Biochemist: The target is a DUF493 domain-containing protein from Deferribacterales.

Target sequence: MEYPARFTYKMMGDDTESFRDSVNAVFVMKEVLETQERKSSSGKYVSISVTVDVEDYRELRSIYEMISQIEGLKYHL

Starting antibody Fv: VH: EVKLEESGGGLVQPGGSMKLSCAASGFTVGNYFMDWVRQSPEKGLEWVAEIEPKAIGSAIHYAESVKGRFTVSRDDSKSSVYLQMNSLRAEDTGIYYCSGRLYSYWGQGTLVTVSA VL: QVVLTQSPGIMSASPGEKVTITCSASSSVELLYWFQQKPGTSPKLWIYSGSNLASGVPARFRGSGSGTSYSLTISRMEAEDAATYYCQQTDTIPFTFGGGTKLEIK

Modelled complex:
Amino acid sequence: MEYPARFTYKMMGDDTESFRDSVNAVFVMKEVLETQERKSSSGKYVSISVTVDVEDYRELRSIYEMISQIEGLKYHL
Amino acid sequence: EVKLEESGGGLVQPGGSMKLSCAASGFTVGNYFMDWVRQSPEKGLEWVAEIEPKAIGSAIHYAESVKGRFTVSRDDSKSSVYLQMNSLRAEDTGIYYCSGRLYSYWGQGTLVTVSA
Amino acid sequence: QVVLTQSPGIMSASPGEKVTITCSASSSVELLYWFQQKPGTSPKLWIYSGSNLASGVPARFRGSGSGTSYSLTISRMEAEDAATYYCQQTDTIPFTFGGGTKLEIK
Repeated sequence: MEYPARFTYKMMGDDTESFRDSVNAVFVMKEVLETQERKSSSGKYVSISVTVDVEDYRELRSIYEMISQIEGLKYHL
Repeated sequence: EVKLEESGGGLVQPGGSMKLSCAASGFTVGNYFMDWVRQSPEKGLEWVAEIEPKAIGSAIHYAESVKGRFTVSRDDSKSSVYLQMNSLRAEDTGIYYCSGRLYSYWGQGTLVTVSA
Repeated sequence: QVVLTQSPGIMSASPGEKVTITCSASSSVELLYWFQQKPGTSPKLWIYSGSNLASGVPARFRGSGSGTSYSLTISRMEAEDAATYYCQQTDTIPFTFGGGTKLEIK
């Protein structure tokens, strides 16, 4: 992947405010270009997509680090 | 509940080949960074290789000491990551760990012994 | 490649004692991990990005530092904290580990 890059992180977790707050905290220091939410067909889960510009591989990797520690995360799409 | 389990270790002669497997349950390996890390009494922990999630291109990176001799592959249909090791040397001896999701999960390790 | 030097190599601490172990890098790094390993078990992620505790890690642990100097601190040593601790950098390929610090309980 070439850098800088516009990248969309996709996270699936419980449809709760706690999960949404955890996702928002990952990106608090970034300019968020786009956010999308989709609820699962069962209504139990939410998929949150966040689009940001990343400057290099180290930054992209550091955001993945924070995502990997989110409580309530079910899948990383 | 996520579980990683390595297999395929054993005794091998210098110059030989061996393939390690890492079977994952509870997640899709293609969605995460997956790493091979080895450990020996003489060198401690040593990073071996990493394969990227599909989302960023699945590129594979190797430690210089194994580049050209070791190959990582991934098979999502079997929820597995592999380490093909060729031209083995005594200094490749150690416990080989599979680690996933940026070191959040570790298998139990599999012992590789390279000895005449 | 970035060389990580841990200090001390081995130490003992009494229960309740403050423990500090260090990791020096040969060049500046931002992505520094700490791992805890007990005999016969695989390593566990303990601290990521220098200061963030991994899930399930007791609050008595603290990661600090930046650049070329990082520390893991235990505010009050407990018997279960006896283990070997490793630092790792993931700023620059190849990713490298420190040599480890073996922490024993007195």

Structural biologist: All structures and binding effects here are computed predictions, untested by experiment.

Biochemist: Numbering each chain sequentially, with H: and L: marking the antibody's heavy and light chains and target residues unprefixed, what does H:Y32F do in CDR-H1?

Structural biologist: It is predicted to leave binding about the same. H:Tyr32 rests against the target's His76. Without the hydroxyl, the ring lies against Tyr75 instead, while the H:Gly26 backbone gains a hydrogen bond to His76. The parent sequence stays.

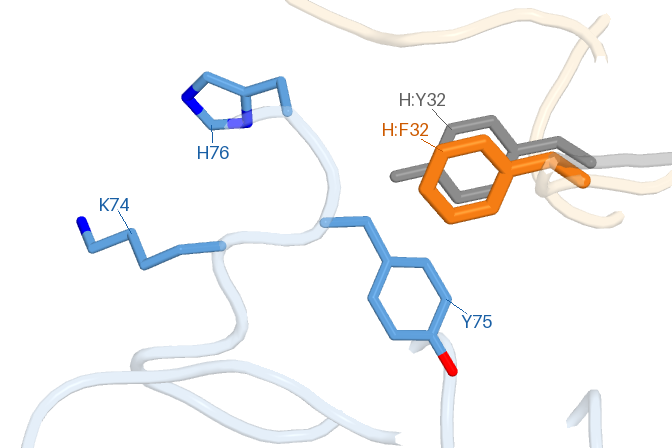
H:Y32F beside Lys74, Tyr75 and His76, with the old side chain gray, the new one orange and target residues blue. The close-ups each come from a single predicted structure, whose polar contacts are dashed; only those that persist from model to model count as bonds in the text.

Biochemist: And H:Y103W, in CDR-H3?

Structural biologist: Predicted binding hardly changes. Tyrosine and tryptophan both only graze Arg61, so the larger ring finds nothing extra to hold, and tyrosine remains.

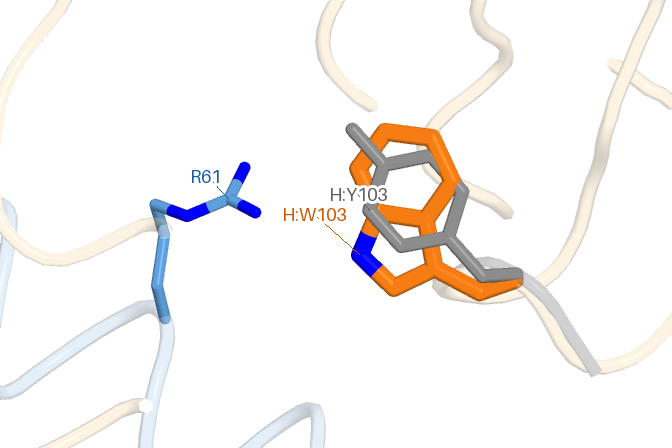
H:Y103W near the target's Arg61.

Biochemist: What about L:S49T in CDR-L2?

Structural biologist: This mutant is predicted to bind much like the parent sequence. Serine hydrogen-bonds to Glu65, and threonine keeps a link through its backbone. We keep serine.

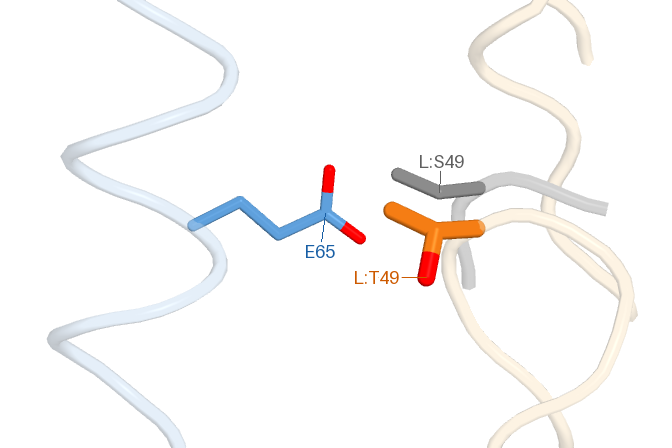
L:S49T with the target's Glu65.

Biochemist: How does H:A55W fare in CDR-H2?

Structural biologist: It is predicted to destabilize the complex severely and is discarded. Alanine sits just within reach of Phe7, Tyr64 and Leu77. With tryptophan, no reliable binding arrangement emerges, perhaps because the gap is too narrow for an indole.

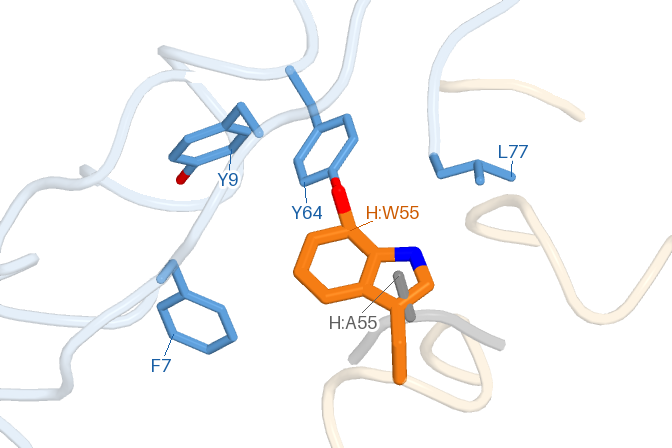
H:A55W among Phe7, Tyr9, Tyr64 and Leu77.

Biochemist: In the same loop, what does H:E52R do?

Structural biologist: Despite the charge reversal, predicted binding holds steady. Glutamate skims Tyr57, whereas arginine lies against it. Elsewhere, L:Tyr48 meets Met66 and the L:Ser55 backbone hydrogen-bonds to Gln69. These additions bring no net benefit, so glutamate stays.

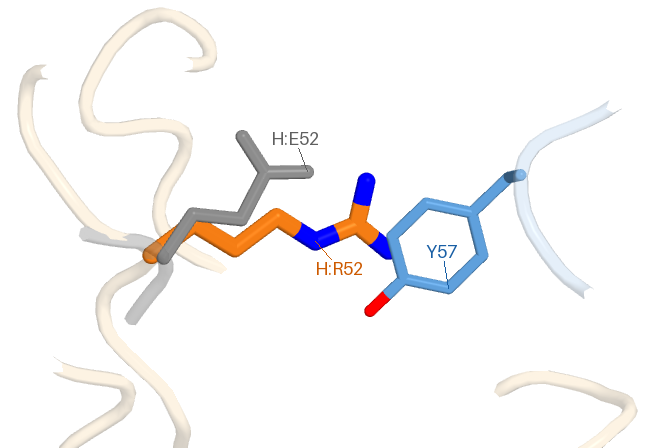
H:E52R next to the target's Tyr57.

Biochemist: What happens with L:F95M in CDR-L3?

Structural biologist: The mutant is predicted to bind more weakly, so we drop it. Phenylalanine presses against Arg61, which methionine hardly reaches. A flat aromatic face probably supports arginine better than a thin, flexible chain does.

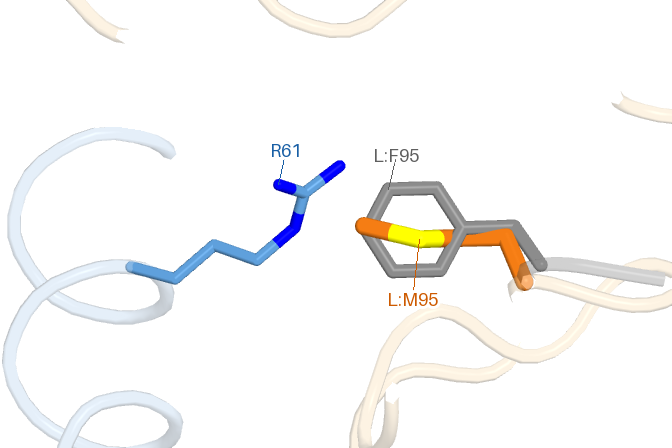
L:F95M beside the target's Arg61.

Biochemist: And L:D91G, nearby?

Structural biologist: No real change in binding is predicted, and aspartate is retained. Its contact with Arg58 mostly disappears with glycine, while H:Arg101 picks up Leu73 and L:Tyr48 picks up Met66. Either those compensate or the aspartate contributes little.

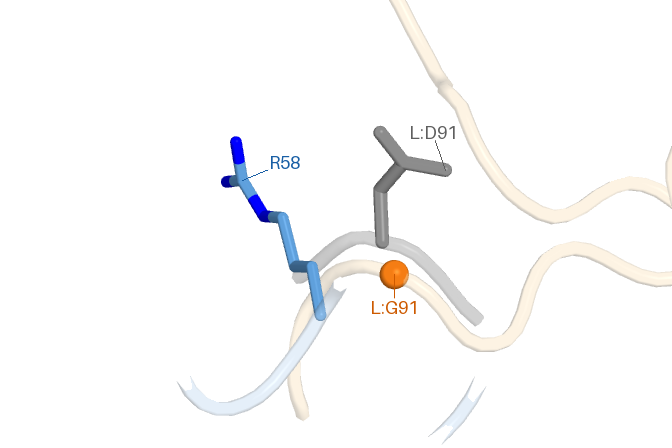
L:D91G near the target's Arg58.

Biochemist: What about L:E30D in CDR-L1?

Structural biologist: The complex is predicted to be about equally stable. Both acids form a salt bridge with Arg58, whose flexibility may accommodate the shorter partner. The parent sequence is unchanged.

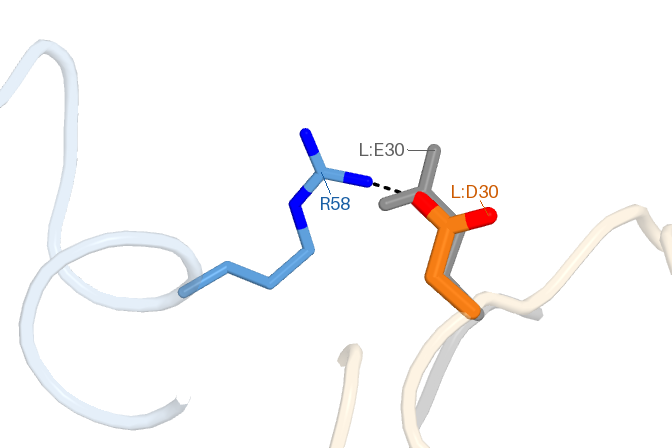
L:E30D with the target's Arg58.

Biochemist: How about H:L102V in CDR-H3?

Structural biologist: That edit is predicted to strengthen binding, and it joins the parent sequence. Leucine and valine both nestle against Tyr64 and Glu65 on the target's helix, so the contacts don't explain the gain. The compact, beta-branched valine may simply fit more easily.

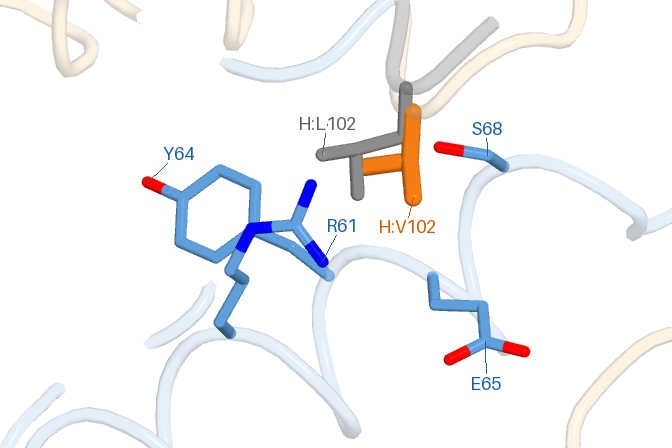
H:L102V facing Arg61, Tyr64, Glu65 and Ser68.

Biochemist: On that background, what does H:I56V do in CDR-H2?

Structural biologist: This mutant is predicted to bind more tightly and becomes the parent sequence. Isoleucine contacts Met1, Phe7 and Leu60, while valine keeps the latter two and exchanges Met1 for Tyr64. Losing a methyl group plausibly lets it settle better into this hydrophobic patch.

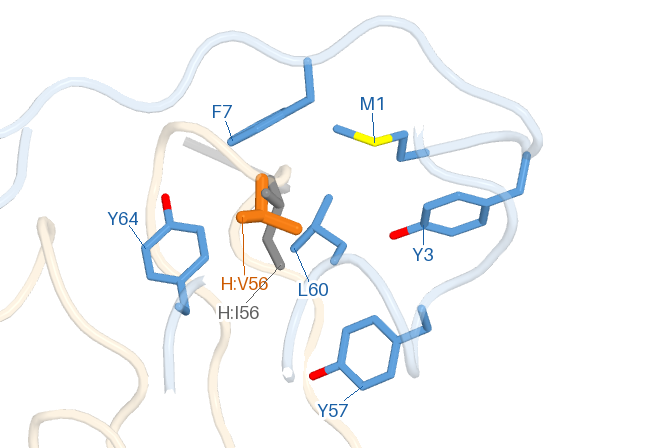
H:I56V amid Met1, Tyr3, Phe7, Tyr57, Leu60 and Tyr64.

Biochemist: And H:E52W?

Structural biologist: It is predicted to weaken binding sharply and is rejected. Glutamate now rests against Tyr57, and tryptophan reaches Leu60 too. L:Leu31 gains contact with Arg61, and L:Thr90 a hydrogen bond to it. However, H:Phe33 loses Tyr57 and Arg61, and H:Glu50 loses its hydrogen bond to Tyr57. The rigid indole seems to disrupt its neighbors where flexible arginine did not.

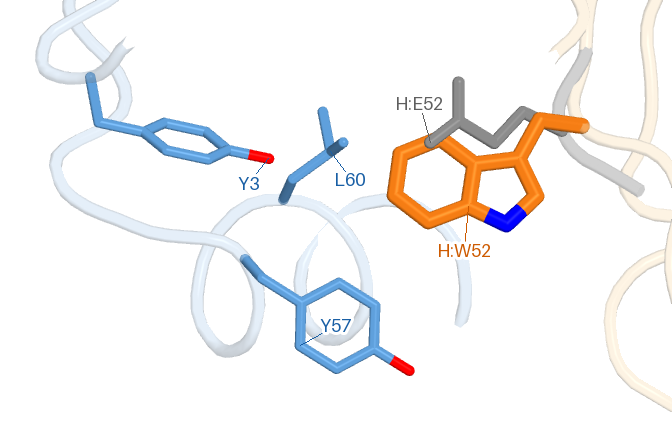
H:E52W beside Tyr3, Tyr57 and Leu60.

Biochemist: What does H:F33L do in CDR-H1?

Structural biologist: The prediction is for far weaker binding, so phenylalanine stays. Its ring spans Tyr57, Arg61 and Tyr64, along one helical face. The leucine mutant has no dependable docked structure, suggesting that hydrophobicity alone is insufficient here.

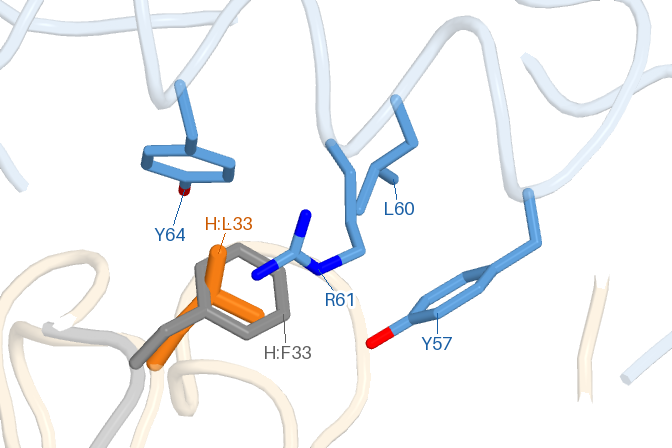
H:F33L facing Tyr57, Leu60, Arg61 and Tyr64.

Biochemist: And L:I93T in CDR-L3?

Structural biologist: Binding is predicted to be essentially unaffected. Isoleucine leans on Tyr57, and the smaller, polar threonine makes no lasting target contact. A new hydrogen bond from H:His61 to Tyr57 may offset that loss. The edit isn't carried forward.

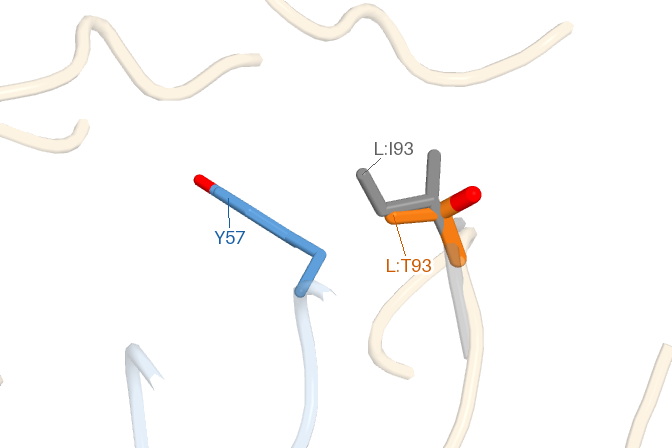
L:I93T near the target's Tyr57.

Biochemist: What about H:F33I?

Structural biologist: This is predicted to destabilize the complex greatly and is set aside. As with leucine, the antibody cannot be placed with confidence. Presumably neither branched side chain replaces the broad ring across Tyr57, Arg61 and Tyr64.

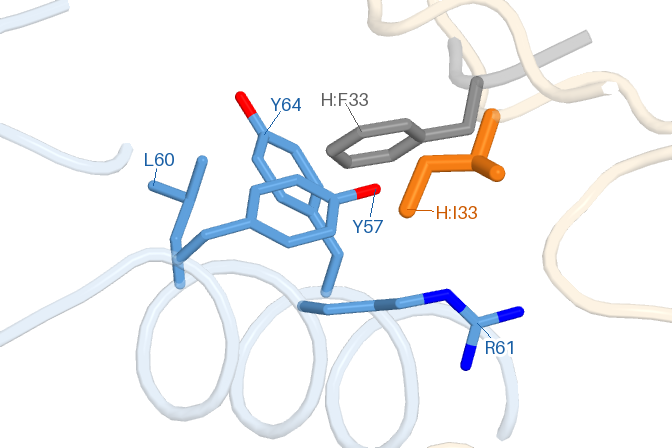
H:F33I with Tyr57, Leu60, Arg61 and Tyr64.

Biochemist: Next door, how does H:Y32S fare?

Structural biologist: Predicted binding is about level, and tyrosine stays. In the current parent sequence it touches His76 and hydrogen-bonds to that residue's backbone. Serine makes no consistent contact, and H:Arg101 also loses its hydrogen bond to the Ser68 backbone. Given the phenylalanine result too, this position appears permissive.

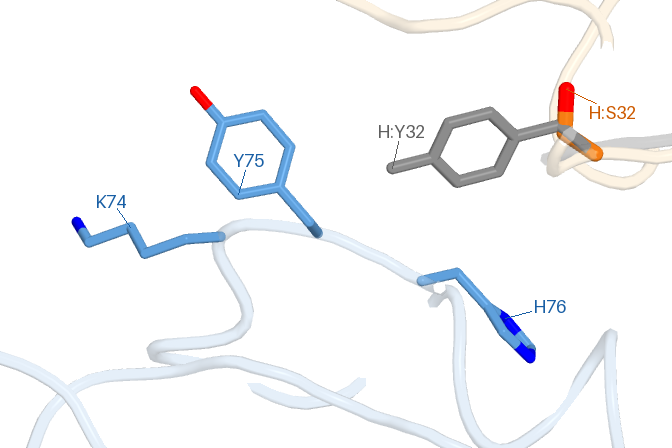
H:Y32S beside Lys74, Tyr75 and His76.

Biochemist: What does H:R101T do in CDR-H3?

Structural biologist: It is predicted to stabilize the complex, and we keep it. Arginine lies against Ser68 and hydrogen-bonds to its backbone. Threonine bonds to Ser68 through its own backbone and tucks against Tyr64 and His76. H:Val102 trades Tyr64 for Arg61, H:Tyr103 gains a hydrogen bond to Arg61, and L:Ser49 loses its bonds to Glu65. The shorter side chain may let the loop sit more snugly on the helix.

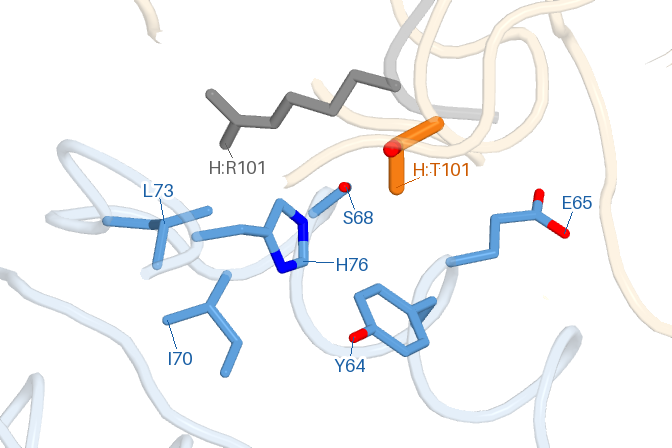
H:R101T among Tyr64, Glu65, Ser68, Ile70, Leu73 and His76.

Biochemist: Which design is best overall?

Structural biologist: The one combining H:I56V, H:R101T and H:L102V. It is predicted to bind far more tightly than the starting antibody, with a confidently modeled interface.

Final sequence: VH: EVKLEESGGGLVQPGGSMKLSCAASGFTVGNYFMDWVRQSPEKGLEWVAEIEPKAVGSAIHYAESVKGRFTVSRDDSKSSVYLQMNSLRAEDTGIYYCSGTVYSYWGQGTLVTVSA VL: QVVLTQSPGIMSASPGEKVTITCSASSSVELLYWFQQKPGTSPKLWIYSGSNLASGVPARFRGSGSGTSYSLTISRMEAEDAATYYCQQTDTIPFTFGGGTKLEIK

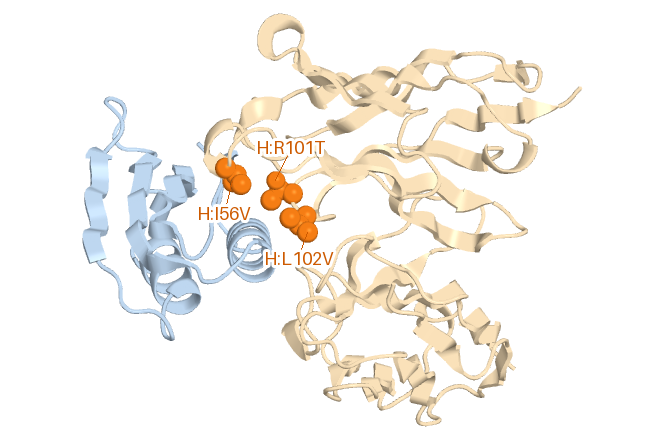
The whole final complex, with the target pale blue, the binder pale orange and side chains that differ from the start as orange spheres.

Biochemist: So what does this target want from a binder?

Structural biologist: The predictions favor close coverage of the helix from Tyr57 to Gln69. They favor aromatic rings at H:Phe33, spanning Tyr57, Leu60, Arg61 and Tyr64, and at L:Phe95, against Arg61. Compact, beta-branched residues do best at H:Val56, beside Phe7, Leu60 and Tyr64, and at H:Thr101 and H:Val102, along the helix.

In the final model, acids meet the target's arginines: H:Asp35 and H:Glu50 pair with Arg61, and L:Glu30 and L:Asp91 with Arg58, although L:Asp91 seems dispensable. L:Tyr33 hydrogen-bonds to Glu65 and H:Ser104 to Gln69. H:Tyr32 and L:Ile93 look tolerant of change.

The predictions argue against replacing H:Phe33 or L:Phe95 with aliphatic side chains, and against tryptophan at H:Glu52 or H:Ala55. Here, a good fit appears to count for more than added bulk.